The binder covers two neighbouring surfaces of a BFN domain-containing protein from Thermomicrobium: the exposed edge of a β-sheet and a hydrophobic patch on a helix near the C-terminus.

Target: MSDLVPIVVQGISWSQQHGQPLVLLRGLGTDCWFAVSADVEEARAFSSCTCTAERTRRRLARLASQLLRVAGGEIEQIVLRVDGEQILRAHLLVRSSTGTTTVETFGLDALVLAAELGIMPVMRWQELAALAASSQRAENASDETATELPPAIQRLLAELEERGFGTDDS

Starting binder, 74 residues: RKERKERILELFRKELQEWLRENGESAEVEFYYFDDDDDEPRVLFYLEGDDPDPEVVSILLNLSYRLGRIFARR

Predicted complex (target, then binder):
Amino acid sequence: MSDLVPIVVQGISWSQQHGQPLVLLRGLGTDCWFAVSADVEEARAFSSCTCTAERTRRRLARLASQLLRVAGGEIEQIVLRVDGEQILRAHLLVRSSTGTTTVETFGLDALVLAAELGIMPVMRWQELAALAASSQRAENASDETATELPPAIQRLLAELEERGFGTDDS
Amino acid sequence: RKERKERILELFRKELQEWLRENGESAEVEFYYFDDDDDEPRVLFYLEGDDPDPEVVSILLNLSYRLGRIFARR
């Protein structure tokens, strides 16, 4: 029985406290999301998926993968977790001729690696659910009512849901 | 088809950016559409600015999630 949920980046935001940028992550196919702290370079490079810096990191990820293959290994799985400082960590499960070993690295670097390798990073459901509850409480301290969309946005959404994409050709 | 989704996202970006301005927020919003061949289409947001209101972040999470679901229904 698998309790692993694929994780995607939903957005990037600056902290209220001006301390650390926040990377906003969501469990695919769920309503669960959470925020993790990142340093400025991690957040900036990742948030600009077409930027030159991200391309350089992707090239390094590809080189690392090629070197691993030459050594007879392959990354089998990327498991995410969040430490007590809201920093995203990753455990890379590496398969080789001698068995499976675990390599720990920073989660945002692992997300770039995952994209390059076509591997979906995952998180254990129980951890995702706990993080979602904690993050929502922290962000919902003043939000006991459901967050409402601005009226103009709500109207655009309603129109889009009724008409699909065919109403915007003009 | 992708061009239409980008136009739709720009409409939402413009409306939301104006709403932010009207509410005294200087944060800047961008939306990105991501459609992997094997994965459900997603809408990502980027919010840049000093100390954005948590309510704004919640609105963006809600909106980007809902747009992603709408785009996936095609």

All structures and binding effects here are computed estimates that await experimental testing. Three-letter names such as Gln10 denote target residues, and spelled-out names denote the binder's. Each step mutates the incumbent, the best design so far.

## Step 1: positions 8, 15, 42

Problem: Isoleucine 8 contacts Leu160 and Phe165, glutamate 15 Leu156, and arginine 42 Val8. Is predicted binding worse with isoleucine 8 to phenylalanine, glutamate 15 to arginine and arginine 42 to glutamine?

Solution: Yes, and the variant has no reliable placement. Phenylalanine may crowd the helical patch, but no mutation is tested alone.

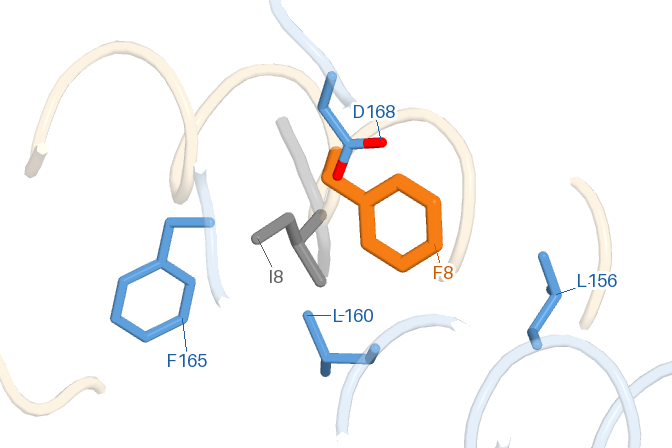
Isoleucine 8 to phenylalanine, overlaid near Leu160 and Phe165, with the old side chain gray, the new orange and target residues blue. Dashes in these pictures mark polar contacts in a single prediction; the discussion ignores those that don't recur across predictions.

## Step 2: positions 4, 12, 32, 47

Problem: Arginine 4 touches Phe165, phenylalanine 12 nestles among Ile153, Leu156, Leu157 and Leu160, tyrosine 32 lacks steady contact, and leucine 47 pairs with Ile12. Could you tell me whether arginine 4 to valine, phenylalanine 12 to arginine, tyrosine 32 to leucine and leucine 47 to valine improve predicted affinity?

Solution: No, it drops, and docking is uncertain. Burying arginine's charge among hydrophobic residues is a likely cost.

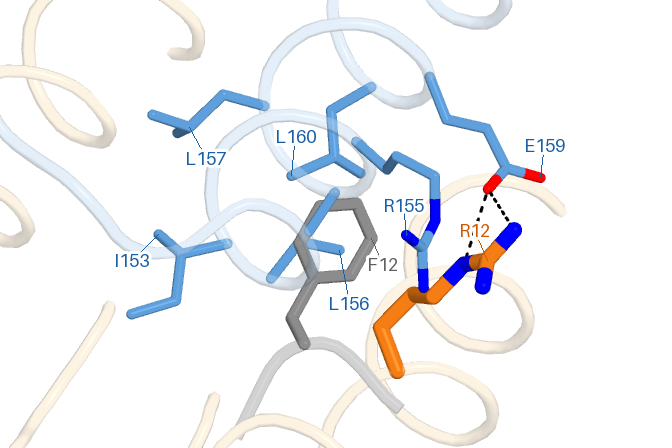
Phenylalanine 12 to arginine beside Ile153, Leu156, Leu157 and Leu160.

## Step 3: positions 8, 40, 48, 51

Problem: Isoleucine 8 meets Leu160 and Phe165, glutamates 40 and 48 graze Leu28 and Trp14 respectively, and aspartate 51 touches His18. Do isoleucine 8 to phenylalanine, glutamate 40 to aspartate, glutamate 48 to lysine and aspartate 51 to asparagine strengthen or weaken the modelled complex?

Solution: They weaken it, leaving no dependable pose. Phenylalanine 8 recurs, which is suggestive but inconclusive.

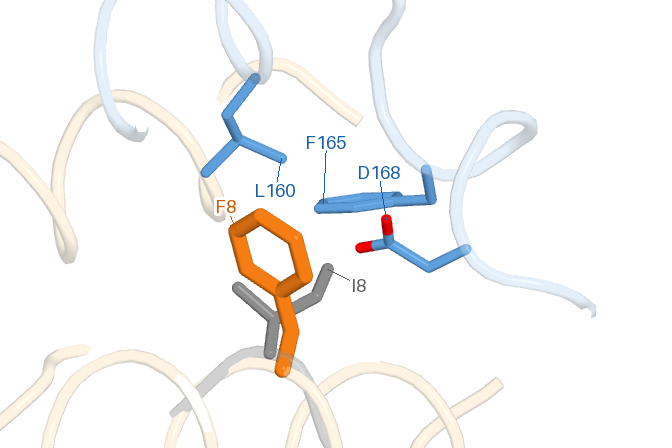
Isoleucine 8 to phenylalanine, overlaid near Leu160, Phe165 and Asp168.

## Step 4: positions 32, 68

Problem: Neither position has a steady target contact. Tell me whether tyrosine 32 to histidine and glycine 68 to glutamate affect predicted binding.

Solution: They seem to: it improves, and both are kept. Histidine hydrogen-bonds to Ser48 and glutamate to Gln10, plausibly anchoring the binder at two polar sites.

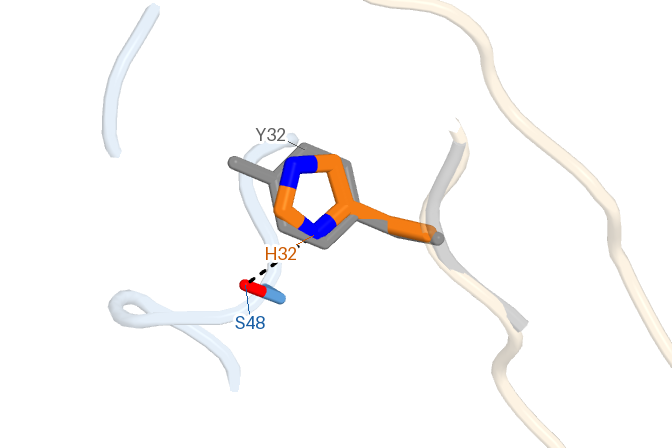
Tyrosine 32 to histidine beside Ser48, with the old binder overlaid on the new pose.

## Step 5: positions 47, 61

Problem: Leucine 47 pairs with Ile12 and Trp14 and touches Ser13, while leucine 61 rests on Gln10, Leu24 and Trp33. How would leucine 47 to alanine and leucine 61 to glutamate change predicted engagement?

Solution: They weaken it greatly, with no credible docking. Alanine probably sacrifices packing, while glutamate puts charge against a greasy surface.

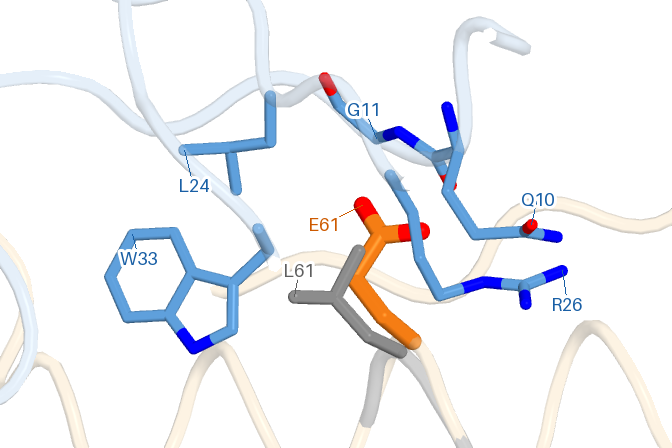
Leucine 61 to glutamate, overlaid near Gln10, Leu24 and Trp33.

## Step 6: positions 34, 42, 63, 68

Problem: Phenylalanine 34 touches Ser48, and leucine 63 Ile153 and Leu157. Arginine 42 hydrogen-bonds to Val9's backbone, and glutamate 68 to Gln10. Is predicted binding worse with phenylalanine 34 to leucine, arginine 42 to histidine, leucine 63 to glutamate and glutamate 68 to lysine?

Solution: Yes, far worse, and the pose is unresolved. Burying charge at 63 and reversing it at 68 are both plausible causes.

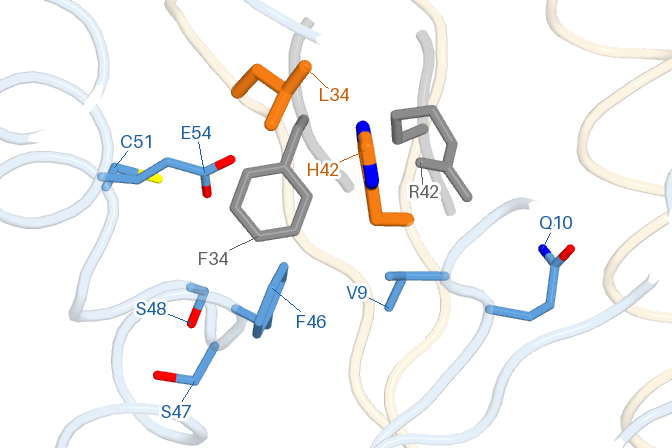
Arginine 42 to histidine and phenylalanine 34 to leucine, overlaid near Val9 and Ser48.

## Step 7: positions 34, 47, 66

Problem: Phenylalanine 34 meets Ser48, leucine 47 lines Ile12 through Trp14, and arginine 66 touches Leu157. Could you say whether phenylalanine 34 to glutamine, leucine 47 to tyrosine and arginine 66 to tyrosine improve predicted affinity?

Solution: No, it falls sharply, without a trustworthy placement. Position 47 may need leucine's shape, though valine, alanine and tyrosine all come with other mutations.

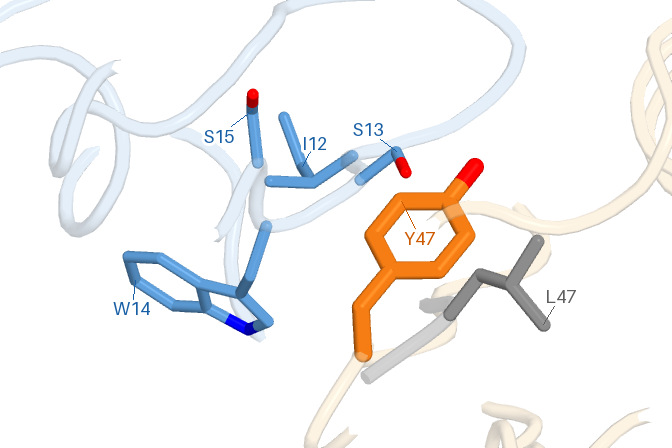
Leucine 47 to tyrosine, overlaid near Ile12, Ser13 and Trp14.

## Step 8: positions 57, 61, 62

Problem: Valine 57 and leucine 61 share Leu24 and Trp33, while asparagine 62 has no stable partner. Do valine 57 to isoleucine, leucine 61 to isoleucine and asparagine 62 to arginine strengthen or weaken the modelled complex?

Solution: They strengthen it and are carried forward. Both isoleucines keep Trp33 covered, though 61 leaves Leu24. Arginine's long reach adds a possibly helpful hydrogen bond to Thr147's backbone.

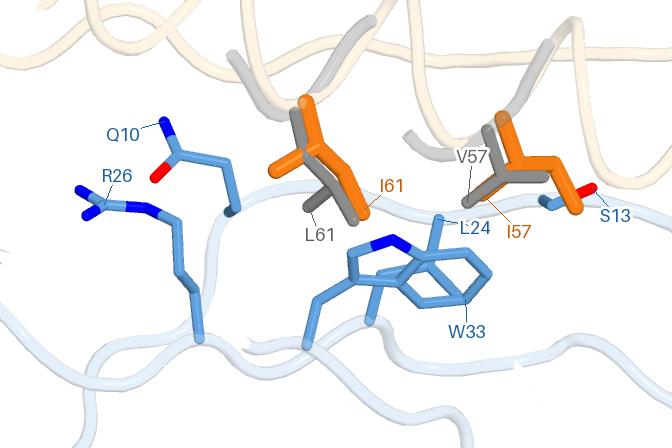
Leucine 61 to isoleucine and valine 57 to isoleucine beside Leu24 and Trp33.

## Step 9: positions 66, 68

Problem: Arginine 66 touches Leu157 and forms a salt bridge with Glu161, and glutamate 68 bonds to Gln10. Tell me whether arginine 66 to serine and glutamate 68 to threonine affect predicted binding.

Solution: They appear to: it weakens. Serine retains only Leu157, and threonine merely brushes Gln10. Both seem too short for the former polar links.

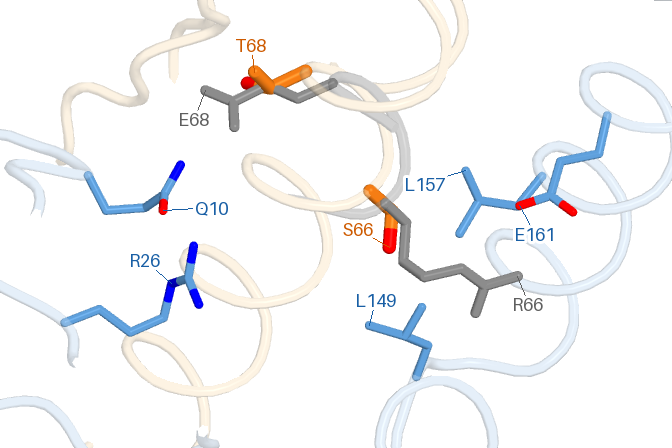
Arginine 66 to serine and glutamate 68 to threonine near Gln10, Leu157 and Glu161.

## Step 10: positions 15, 44, 45

Problem: Glutamate 15 contacts Leu156, and leucine 44 Gln10. Phenylalanine 45 pairs with Gln10 and Ile12 and covers Gly11 and Leu24. How would glutamate 15 to glutamine, leucine 44 to tryptophan and phenylalanine 45 to arginine change predicted engagement?

Solution: They weaken it, and the binder shifts. Glutamine adds Ala152 and Ile153, but tryptophan and arginine only skim the sheet edge. Lost backbone pairing there probably outweighs the gains.

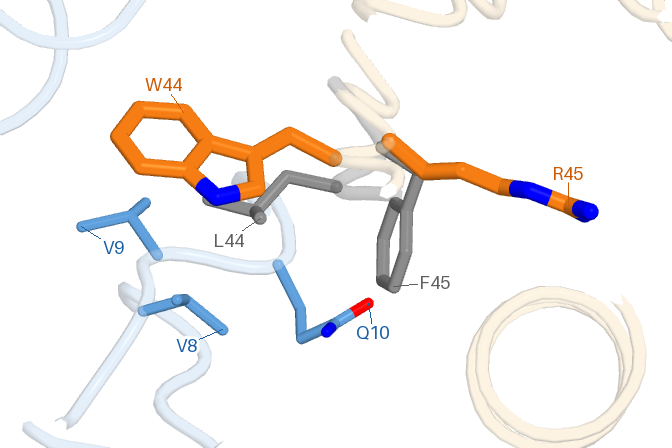
Phenylalanine 45 to arginine and leucine 44 to tryptophan near Val9 and Gln10, with the old binder overlaid.

## Step 11: positions 44, 65

Problem: Leucine 44 rests on Gln10, and tyrosine 65 on Arg26. Is predicted binding worse with leucine 44 to arginine and tyrosine 65 to methionine?

Solution: No, it is better, and both stay. Arginine bonds to the backbones of Val9 and Phe46, although arginine 42 releases Val9. Flexible methionine adds Thr30 and Asp31, and glutamate 68 gains a salt bridge with Arg26. Any of these could contribute.

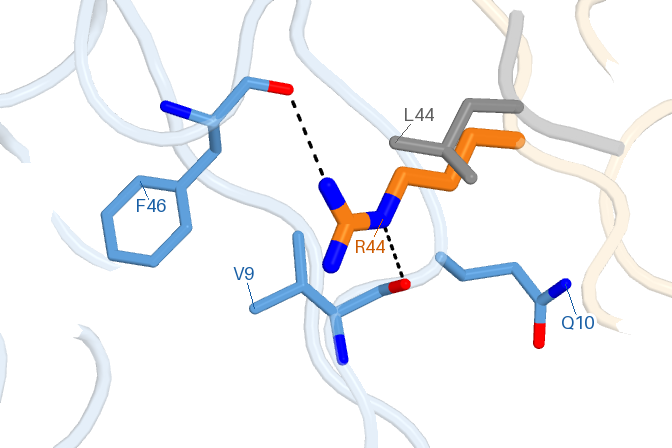
Leucine 44 to arginine beside Val9, Gln10 and Phe46.

## Step 12: positions 4, 52, 54, 66

Problem: Arginine 4 touches Phe165, proline 52 grazes Ser13, proline 54 meets Glu139, and arginine 66 engages Leu157 and Glu161. Could you tell me whether arginine 4 to methionine, proline 52 to valine, proline 54 to leucine and arginine 66 to glutamate improve predicted affinity?

Solution: Yes, and all are retained, despite losing position 66's salt bridge. Methionine keeps Phe165, while valine and leucine contribute little contact. Removing the prolines may let nearby glutamate 48 and aspartate 50 form their new hydrogen bonds, to Gln16 and Ser15.

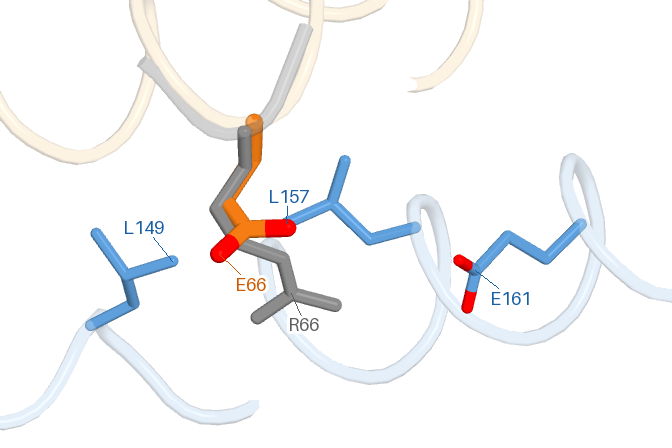
Arginine 66 to glutamate beside Leu157 and Glu161.

## Step 13: positions 44, 74

Problem: Arginine 44 bonds to Val9 and Phe46, and arginine 74 lies on Phe165. Do arginine 44 to proline and arginine 74 to glutamine strengthen or weaken the modelled complex?

Solution: They weaken it. Both replacements make only glancing contact, and bonds to Trp14, Ser15 and Gln16 disappear. Proline cannot donate hydrogen bonds and may distort the strand.

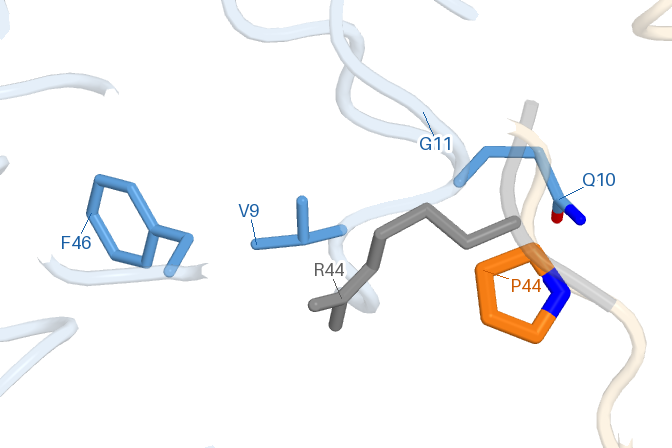
Arginine 44 to proline beside Val9, Gln10 and Phe46.

## Step 14: positions 28, 38, 58

Problem: Glutamate 28 and aspartate 38 lack steady contacts, and serine 58 skims Trp33 and Glu139. Tell me whether glutamate 28 to serine, aspartate 38 to asparagine and serine 58 to arginine affect predicted binding.

Solution: They seem to: it improves, and all are adopted. Asparagine only brushes Met120, and arginine Trp33, Gln136 through Ala138, and Thr147. These faint contacts do not explain the gain.

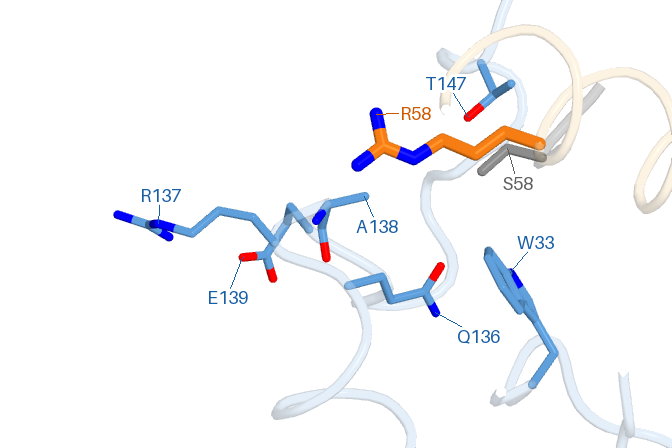
Serine 58 to arginine near Trp33, Gln136, Arg137, Ala138 and Thr147.

## Step 15: positions 68, 69

Problem: Glutamate 68 engages Gln10 and Arg26, and arginine 69 forms a salt bridge with Glu161. How would glutamate 68 to aspartate and arginine 69 to asparagine change predicted engagement?

Solution: They weaken it greatly. Aspartate keeps both partners, whereas asparagine has none, and some packing on Ala152, Ile153 and Trp33 is lost. The missing salt bridge is the likelier cause, though the shorter acid may also strain the fit.

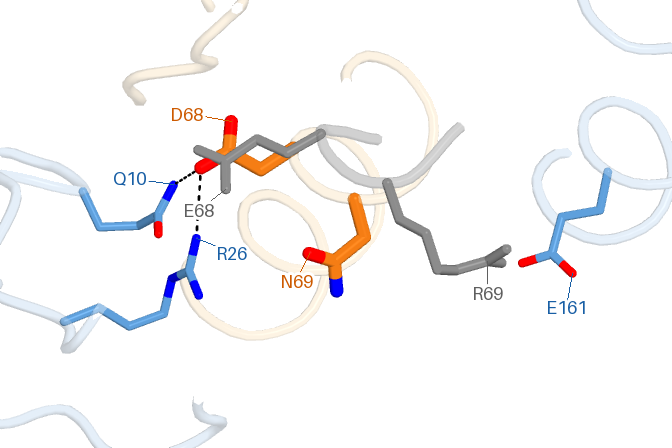
Glutamate 68 to aspartate and arginine 69 to asparagine near Gln10, Arg26 and Glu161.

## What the target wants

The best design comes from step 14 and combines steps 4, 8, 11, 12 and 14. It is predicted to bind far better than the start, with a confidently modelled interface.

Final binder: RKEMKERILELFRKELQEWLRENGESASVEFHYFDDDNDEPRVRFYLEGDDVDLEVIRILIRLSMELERIFARR

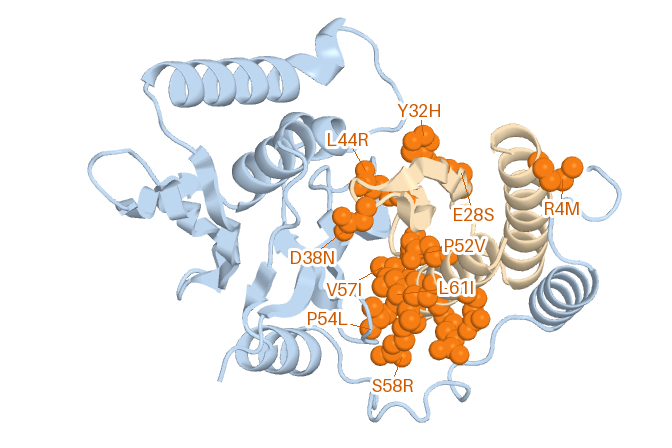
The final complex, with the target pale blue, the binder pale orange and side chains that differ from the start as orange spheres.

The predictions favor a binder strand that extends the target's sheet along Gln10 to Trp14, with phenylalanine 45 and leucine 47 packing and arginine 44 reaching backbone oxygens. They favor hydrophobic residues at 8, 12, 63, 70 and 71 over the patch from Ile153 to Phe165, and at 57 and 61 over Trp33. Around these, they favor polar partners: histidine 32 by Ser48, glutamate 48 and aspartate 50 by Ser15 and Gln16, glutamate 68 for Gln10 and Arg26, and arginine 69 for Glu161.

They disfavor charge at 12, 45, 61 or 63, proline in the pairing strand, phenylalanine at 8, and shorter side chains at 68 and 69. Because every mutation comes in a group, these individual preferences remain inferences.